Designing a minibinder for a Phytophthora SCP domain-containing protein

The target is an SCP domain-containing protein from Phytophthora, possibly a single domain of it: MAYIKTSIALLLVLAAGISDATNLRQETRELAQMTGDSDLGAALLARVNKERASHGLPALCSNKKLKVAAERHVKDQSSTDFMSDAGTDNSTPAQRAAAAGFKCSNVKENIDQGSPDVETVFQNWMKGEGRANILGNFNMVGTAYAYNTNTFNKHHWVQVFAVGAQETCDP

The site consists mostly of loops, with some helix and strand residues. The starting binder is a helical protein of 75 residues: MTYEEFARALEREGLPEELVEDFKEEFRYLREHRGDRSGMAAFSRRMAEKYGRAAVLELQRAFHRAYREVERRHQ

Predicted complex (target, then binder):
């Protein structure tokens, strides 16, 4: 993986007439950071809200406590290489949200593995049981993504949907 | 990797026969419809309901071992 990216970056330097390989490596690292986990989570939420708008539904807002719950589960699955609604500690989506401090009455969760981009994840959920959560009667969401080259599916996605009457939207 | 090679490797893991057969059917579907992962979460949930979470986790680990073993042999 690393040397393939380096080879592509070297070709770009030659094509652009840039002679400083050190500068190109810094730019490549900066671009990789710009495509980090938080960027993909925000893009997935935007895609979900676009679909909700087409159905006349209110947009979901992001909530940091639900994001903590989603990050916990995506990290659990990606670090132990498994796929389940239940965590390795037998926690449920609602229990993970409560542990993050989210005060809620209704928690649902979508999980996906092996999808390399937002549109693939979104379409997988819309074709299956995840559609009901995407179009559900929720007001808040937390989204998380993790990549682990050492897992079977490599790409891991979690989205946690909830109703939080006493909770606030992230800015 | 052929379905038969994978099936044989998975069967060597010593898991309940019915569970293995359900999983082999899902694997065949995924091969025939490359890229269609829309049913994976629902499948995992159904298997956990039928066989219990522990058995499904053991199967997932066994599937990954069998897959890597067959891939290594084709290396």
């Amino acid at each position: 993986m690393a040397y393939i990216k380096t080879s592509i970056a070297l070709l770009l330097v030659l094509a652009a007439g840039i002679s400083d390989a050190t500068n190109l490596r810094q730019e490549t690292r900066e671009l990789a950071q710009m495509t980090g986990d938080s960027d993909l989570g925000a893009a997935l939420l935007a895609r979900v809200n676009k679909e909700r708008a087409s159905h006349g539904l209110p947009a979901l807002c992001s909530n940091k406590k639900l994001k903590v719950a989603a990050e916990r589960h995506v990290k659990d699955q990606s670090s132990t290489d498994f796929m389940s609604d239940a965590g390795t500690d037998n926690s449920t989506p609602a229990q993970r949200a409560a542990a993050a401090g989210f005060k809620c009455s209704n928690v649902k969760e979508n999980i996906d593995q092996g999808s390399p981009d937002v549109e693939t994840v979104f379409q997988n959920w819309m074709k299956g049981e995840g559609r009901a959560n995407i179009l559900g009667n929720f007001n808040m969401v937390g989204t998380a993504y993790a990549y682990n080259t050492n897992t079977f599916n490599k790409h891991h996605w979690v989205q946690v949907f909830a109703v939080g009457a006493q909770e606030t939207c992230d800015p | 990797m052929t379905y038969e090679e994978f099936a044989r490797a998975l069967e060597r893991e010593g898991l309940p026969e019915e569970l293995v057969e359900d999983f082999k059917e899902e694997f065949r579907y995924l091969r025939e419809h490359r890229g269609d992962r829309s049913g994976m979460a629902a499948f995992s949930r159904r298997m956990a309901e039928k066989y219990g979470r522990a058995a499904v986790l053991e199967l997932q680990r066994a599937f990954h071992r069998a897959y890597r073993e067959v891939e290594r042999r084709h290396q």

On the target, the site mixes hydrophobic side chains (Phe82, Met83, Ile111, Phe152) with charged ones (Asp85, Lys127, Glu129). All structures and binding outcomes here are computed, so experiments might tell a different story. Each mutant is compared with the parent, the best design so far, and an edit is carried forward only where stated.

1. What does leucine in place of Arg37 do? Computed binding goes down sharply. This binder loop arginine lies against target Gly114 and hydrogen-bonds to Asn153. Leucine cannot make that bond, which may matter, but the mutant has no reliable pose to inspect.

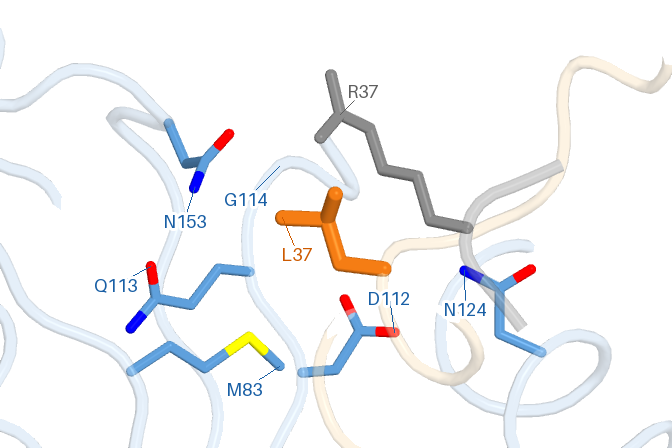
Leucine (orange) in place of Arg37 (gray), overlaid on the parent's pose, with target residues including Gly114 and Asn153 in blue. Throughout, dashed lines are the polar contacts of just the one model drawn; the text counts only contacts that most of the models share.

2. How does valine in place of Gln60 fare? It brings a large predicted loss. From binder helix 4, glutamine hydrogen-bonds to the backbone of target Met83. Valine's short, nonpolar side chain cannot do this, and the mutant's placement is uncertain.

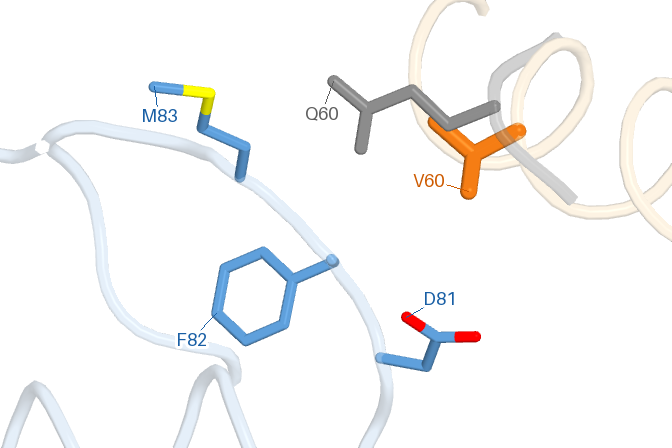
Valine in place of Gln60, overlaid on the parent's pose, near target Phe82 and Met83.

3. What about tyrosine in place of Gln60? This mutant is predicted to bind more tightly and becomes the parent. The ring trades the hydrogen bond for packing against target Phe82 and Met83, plausibly good partners for an aromatic group. The pose also shifts: binder Phe27 meets target Phe152 as binder His64 leaves it, binder Ser44 hydrogen-bonds to the target's Met83 backbone, and binder Leu57 reaches target Thr88.

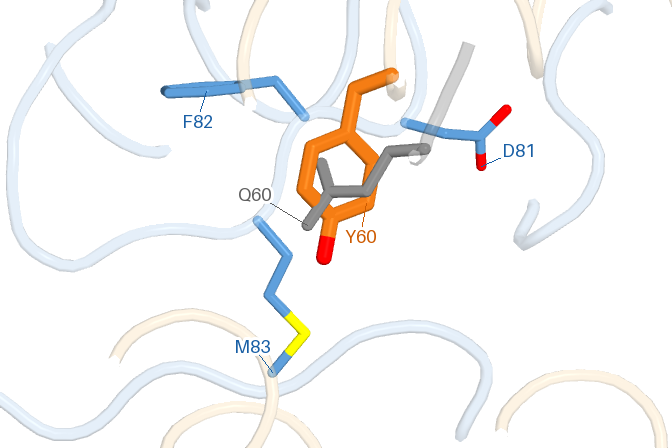
Tyrosine in place of Gln60, with target Asp81, Phe82 and Met83.

4. What follows from valine in place of Leu57? The mutant is expected to be a much weaker binder. Leucine in helix 4 touches target Phe82 and Thr88, whereas valine keeps only Phe82, in a different pose. Leucine's extra reach seems to matter.

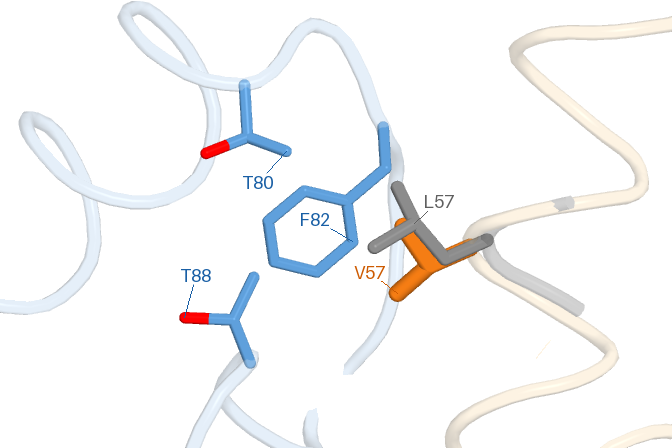
Valine in place of Leu57, with the parent overlaid on the new pose, near target Phe82 and Thr88.

5. How does isoleucine in place of Tyr60 compare? Computed binding falls steeply. Tyrosine rests against target Phe82 and Met83, while the mutant cannot be placed with confidence. Together with valine's result at position 60, this suggests that hydrophobicity alone is not enough.

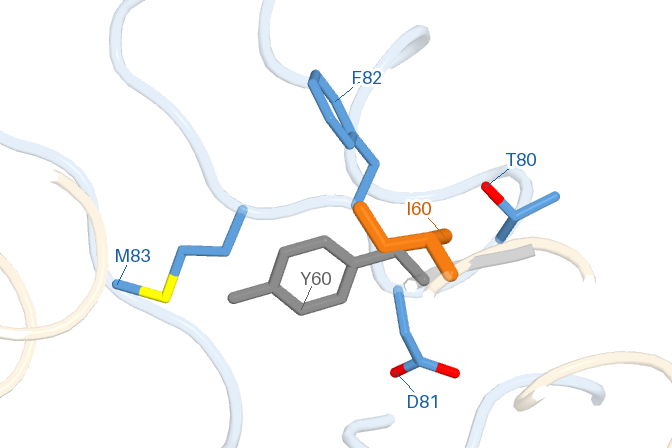
Isoleucine in place of Tyr60, overlaid on the parent's pose, beside target Phe82 and Met83.

6. What happens with isoleucine in place of Met1? The predicted loss is large. The binder's first residue, in a loop, touches target Phe152 in the parent. Flexible methionine may fit that ring better than branched isoleucine, though there is no dependable mutant pose to confirm it.

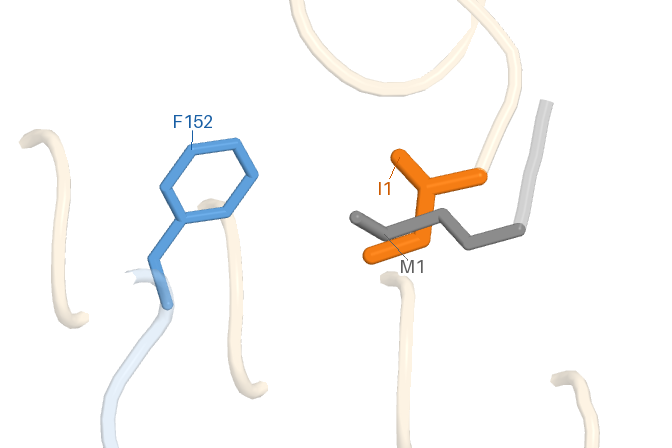
Isoleucine in place of Met1, with target Phe152.

7. What does glutamate in place of Ala48 do? Computed binding goes up sharply, and the edit is carried forward. Alanine in helix 3 has no lasting contact with the target, while glutamate hydrogen-bonds to target Ser84. The longer, polar side chain apparently reaches a partner that alanine cannot.

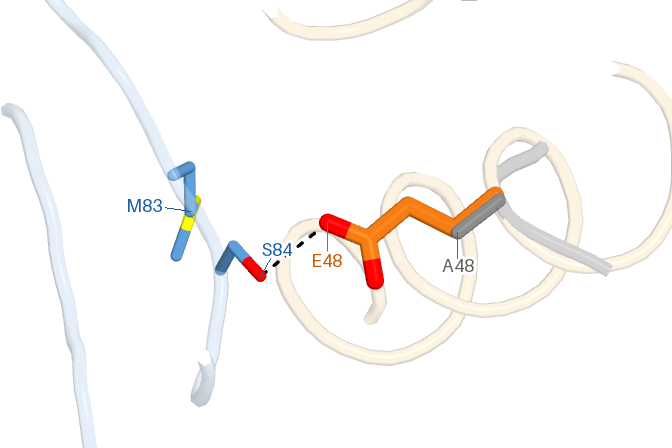
Glutamate in place of Ala48, with target Met83 and Ser84.

8. And glutamate in place of Phe27? This mutant is predicted to bind much more weakly. Phenylalanine in helix 2 sits against target Phe152, which glutamate only grazes. A charged group is probably a poor substitute for contact between two rings.

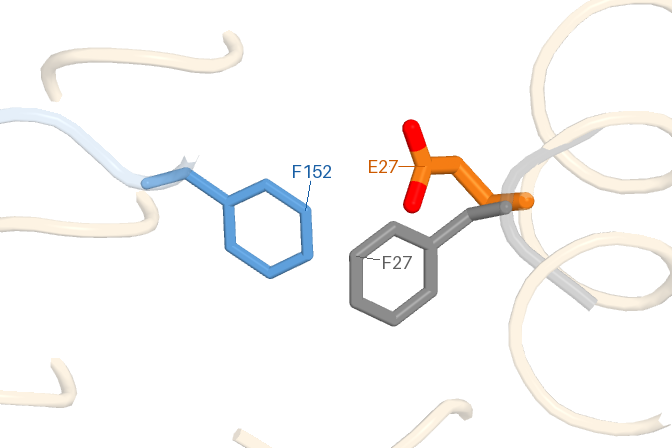
Glutamate in place of Phe27, beside target Phe152.

9. How does tyrosine in place of Arg37 fare? A large predicted loss follows. Arginine touches target Gly114 and hydrogen-bonds to Asn153 and the Gln113 backbone. Tyrosine lies against Gln113 and Gly114 but makes neither bond, and a new hydrogen bond from the binder's Gly35 backbone to target Asn124 apparently does not compensate.

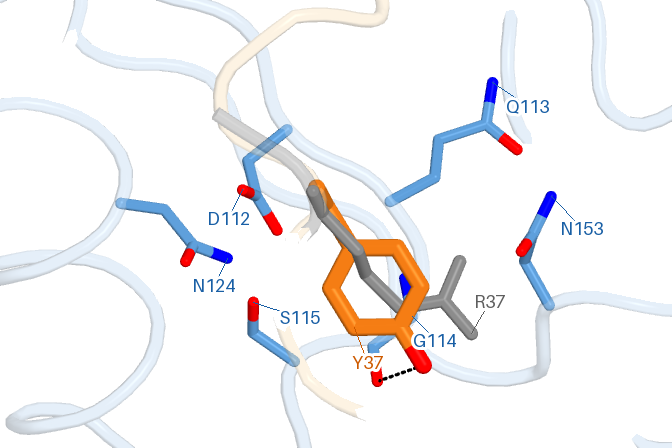
Tyrosine in place of Arg37, near target Gln113, Gly114, Asn124 and Asn153.

10. What comes of serine in place of Tyr60? Computed binding goes down. Serine keeps contact with target Phe82 but loses Met83, and binder Ala41 parts from target Ile111. The drop is smaller than with isoleucine, so branching close to the helix backbone may carry a cost beyond losing the ring.

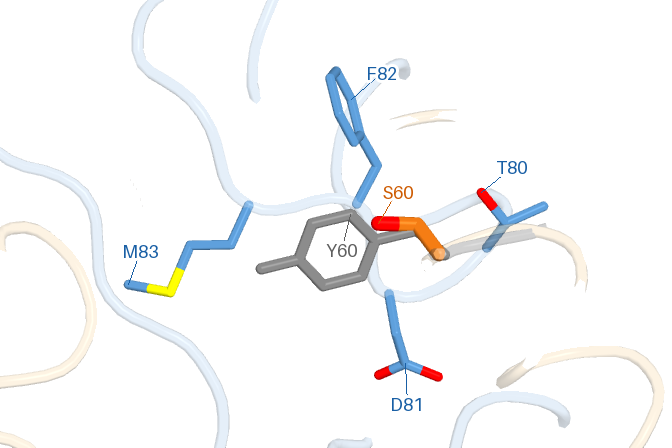
Serine in place of Tyr60, near target Phe82 and Met83.

11. What about glutamate in place of Arg45? It is expected to make a far weaker binder. From helix 3, arginine forms salt bridges with target Asp85 and Glu129. Reversing the charge probably turns attraction into repulsion, although no trustworthy pose emerges.

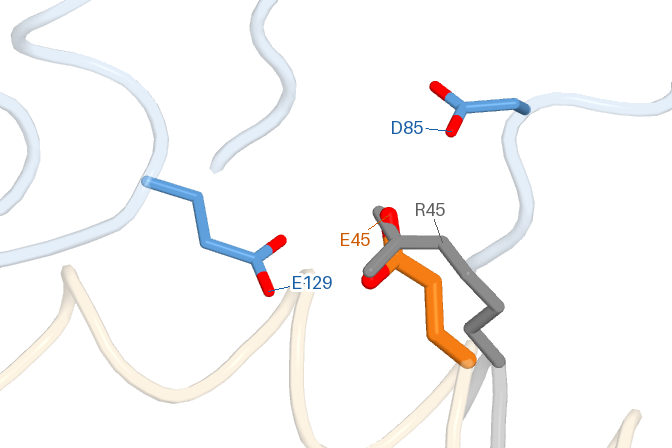
Glutamate in place of Arg45, overlaid on the parent's pose, with target Asp85 and Glu129.

12. What does glycine in place of Ala41 change? The mutant is predicted to bind more weakly. Alanine's methyl group in helix 3 rests on target Ile111, whereas glycine merely brushes target Met83. Lost packing and a more flexible helix could both contribute.

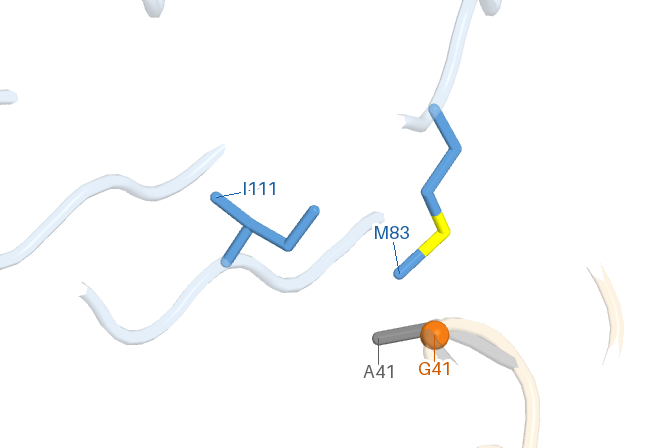
Glycine in place of Ala41, with target Met83 and Ile111.

13. How does tyrosine in place of Arg45 compare? Computed binding drops a long way. Tyrosine touches and hydrogen-bonds to target Asp85, but the salt bridges to Asp85 and Glu129 are gone. Since neutral and negative replacements both fare badly, positive charge appears important here.

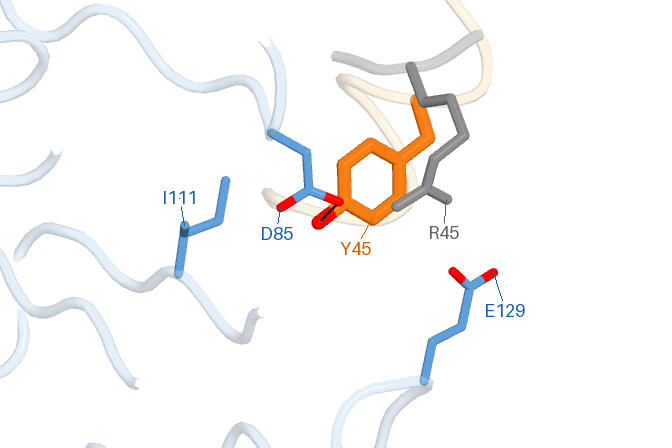
Tyrosine in place of Arg45, with target Asp85, Ile111 and Glu129.

14. What happens with serine in place of Met40? Predicted binding stays about the same, and the parent is retained. Both side chains touch target Met83 from helix 3, so methionine's extra bulk seems dispensable.

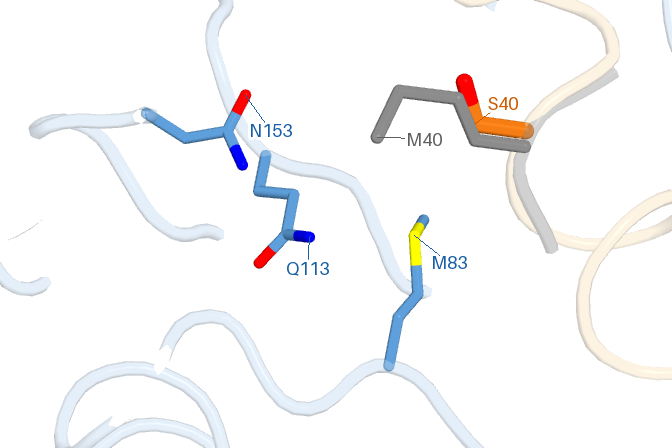
Serine in place of Met40, with target Met83, Gln113 and Asn153.

15. What follows from phenylalanine in place of Arg31? There is a predicted gain, and this mutant becomes the parent. Arginine in helix 2 has no consistent target partner, while phenylalanine settles against target Phe152, probably a favorable pairing of rings. The binder also gains a Gly35 backbone hydrogen bond to target Asn124 and a Met40 contact with target Gln113.

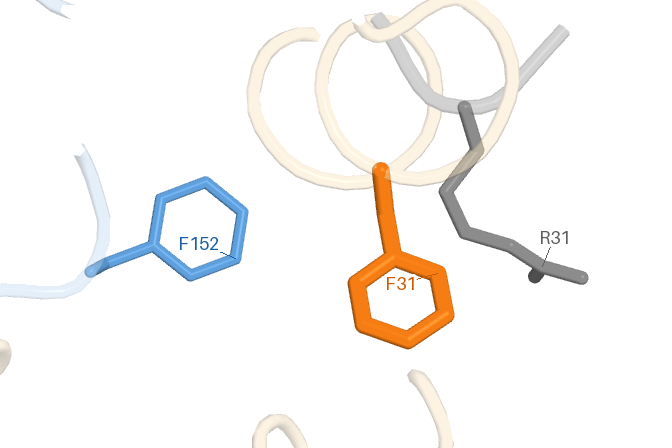
Phenylalanine in place of Arg31, beside target Phe152.

16. And leucine in place of Arg68? Computed binding is essentially unchanged, so the parent stays. Either side chain leans on target Asn150 from helix 4, suggesting that this contact does not need a charge.

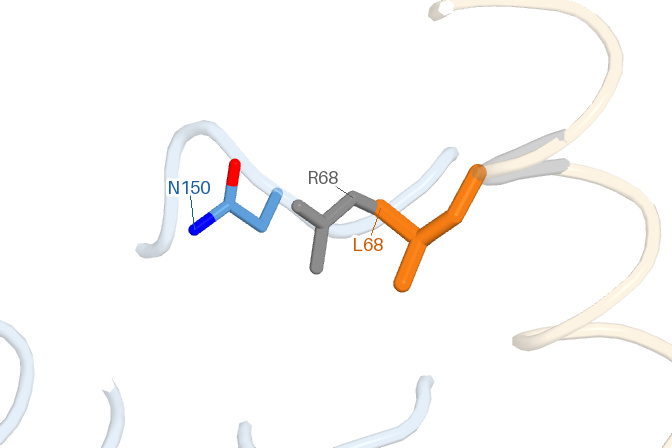
Leucine in place of Arg68, with the parent overlaid on the new pose, near target Asn150.

17. What does leucine in place of Phe6 do? The mutant is predicted to bind about as well as the parent and is not kept. Leucine in helix 1 reaches target Phe152, where phenylalanine has no stable contact. However, binder Gly35, Ser44 and Phe63 lose interactions with target Asn124, Met83 and Asp81 respectively, perhaps cancelling any benefit.

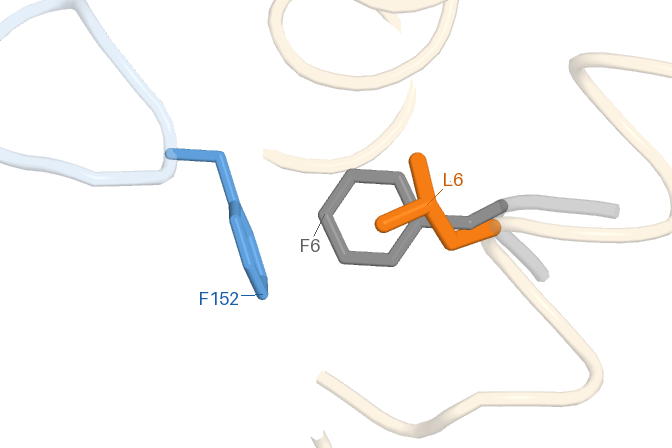
Leucine in place of Phe6, with target Phe152.

18. How does alanine in place of Arg37 fare? It is expected to give a weaker binder. Contact with target Gly114 and the hydrogen bond to Asn153 give way to packing against Met83 and Gln113, while binder Ser38, Met40 and Ser44 also lose contacts. Alanine may cost less than leucine or tyrosine because it is easier to accommodate, though the parents differ.

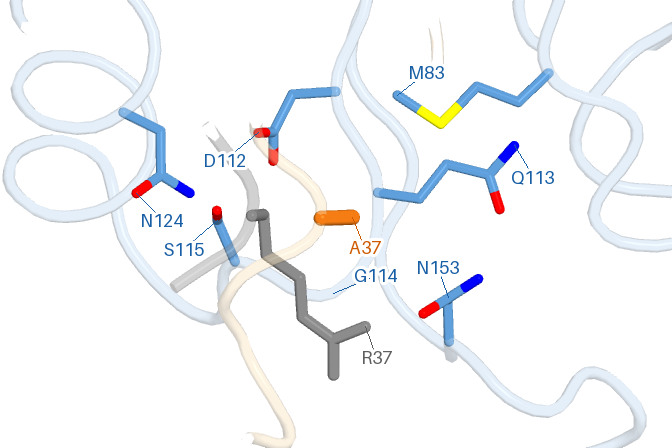
Alanine in place of Arg37, near target Met83, Gln113, Gly114 and Asn153.

The best design overall is mutant 15, with tyrosine in place of Gln60, glutamate in place of Ala48 and phenylalanine in place of Arg31. It is predicted to bind far more tightly than the start, and its interface is modelled with confidence. Its sequence is: MTYEEFARALEREGLPEELVEDFKEEFRYLFEHRGDRSGMAAFSRRMEEKYGRAAVLELYRAFHRAYREVERRHQ

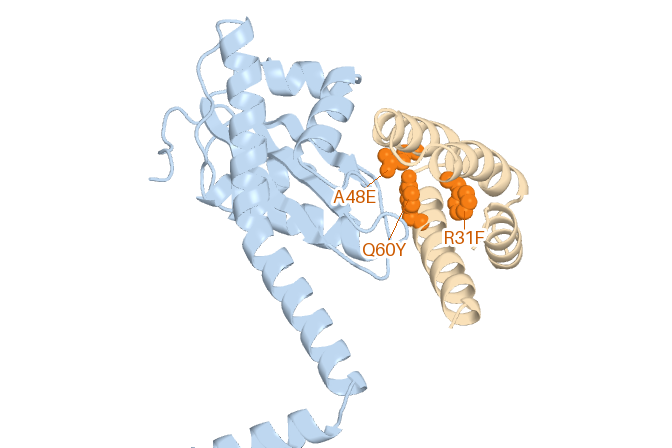
The whole final complex, with the target pale blue, the binder pale orange and the side chains that differ from the start as orange spheres.

Against this target, the predictions favor aromatic side chains facing the hydrophobic loop residues. Binder Phe27 and Phe31 meet target Phe152, and binder Tyr60 covers target Phe82 and Met83. They also favor leucine's reach at binder position 57, alanine over glycine at 41, and methionine over isoleucine at 1.

Among polar contacts, they favor binder Arg45 facing the target's acidic Asp85 and Glu129, though only the Glu129 salt bridge persists in the final model. Binder Arg37 and Glu48 supply hydrogen bonds to target Asn153 and Ser84 respectively. Binder positions 40 and 68 tolerate the replacements tried, as does position 6. The predictions argue against valine at 57, small or beta-branched side chains at 60, a negative charge at 27, and giving up the arginine at 37 or 45.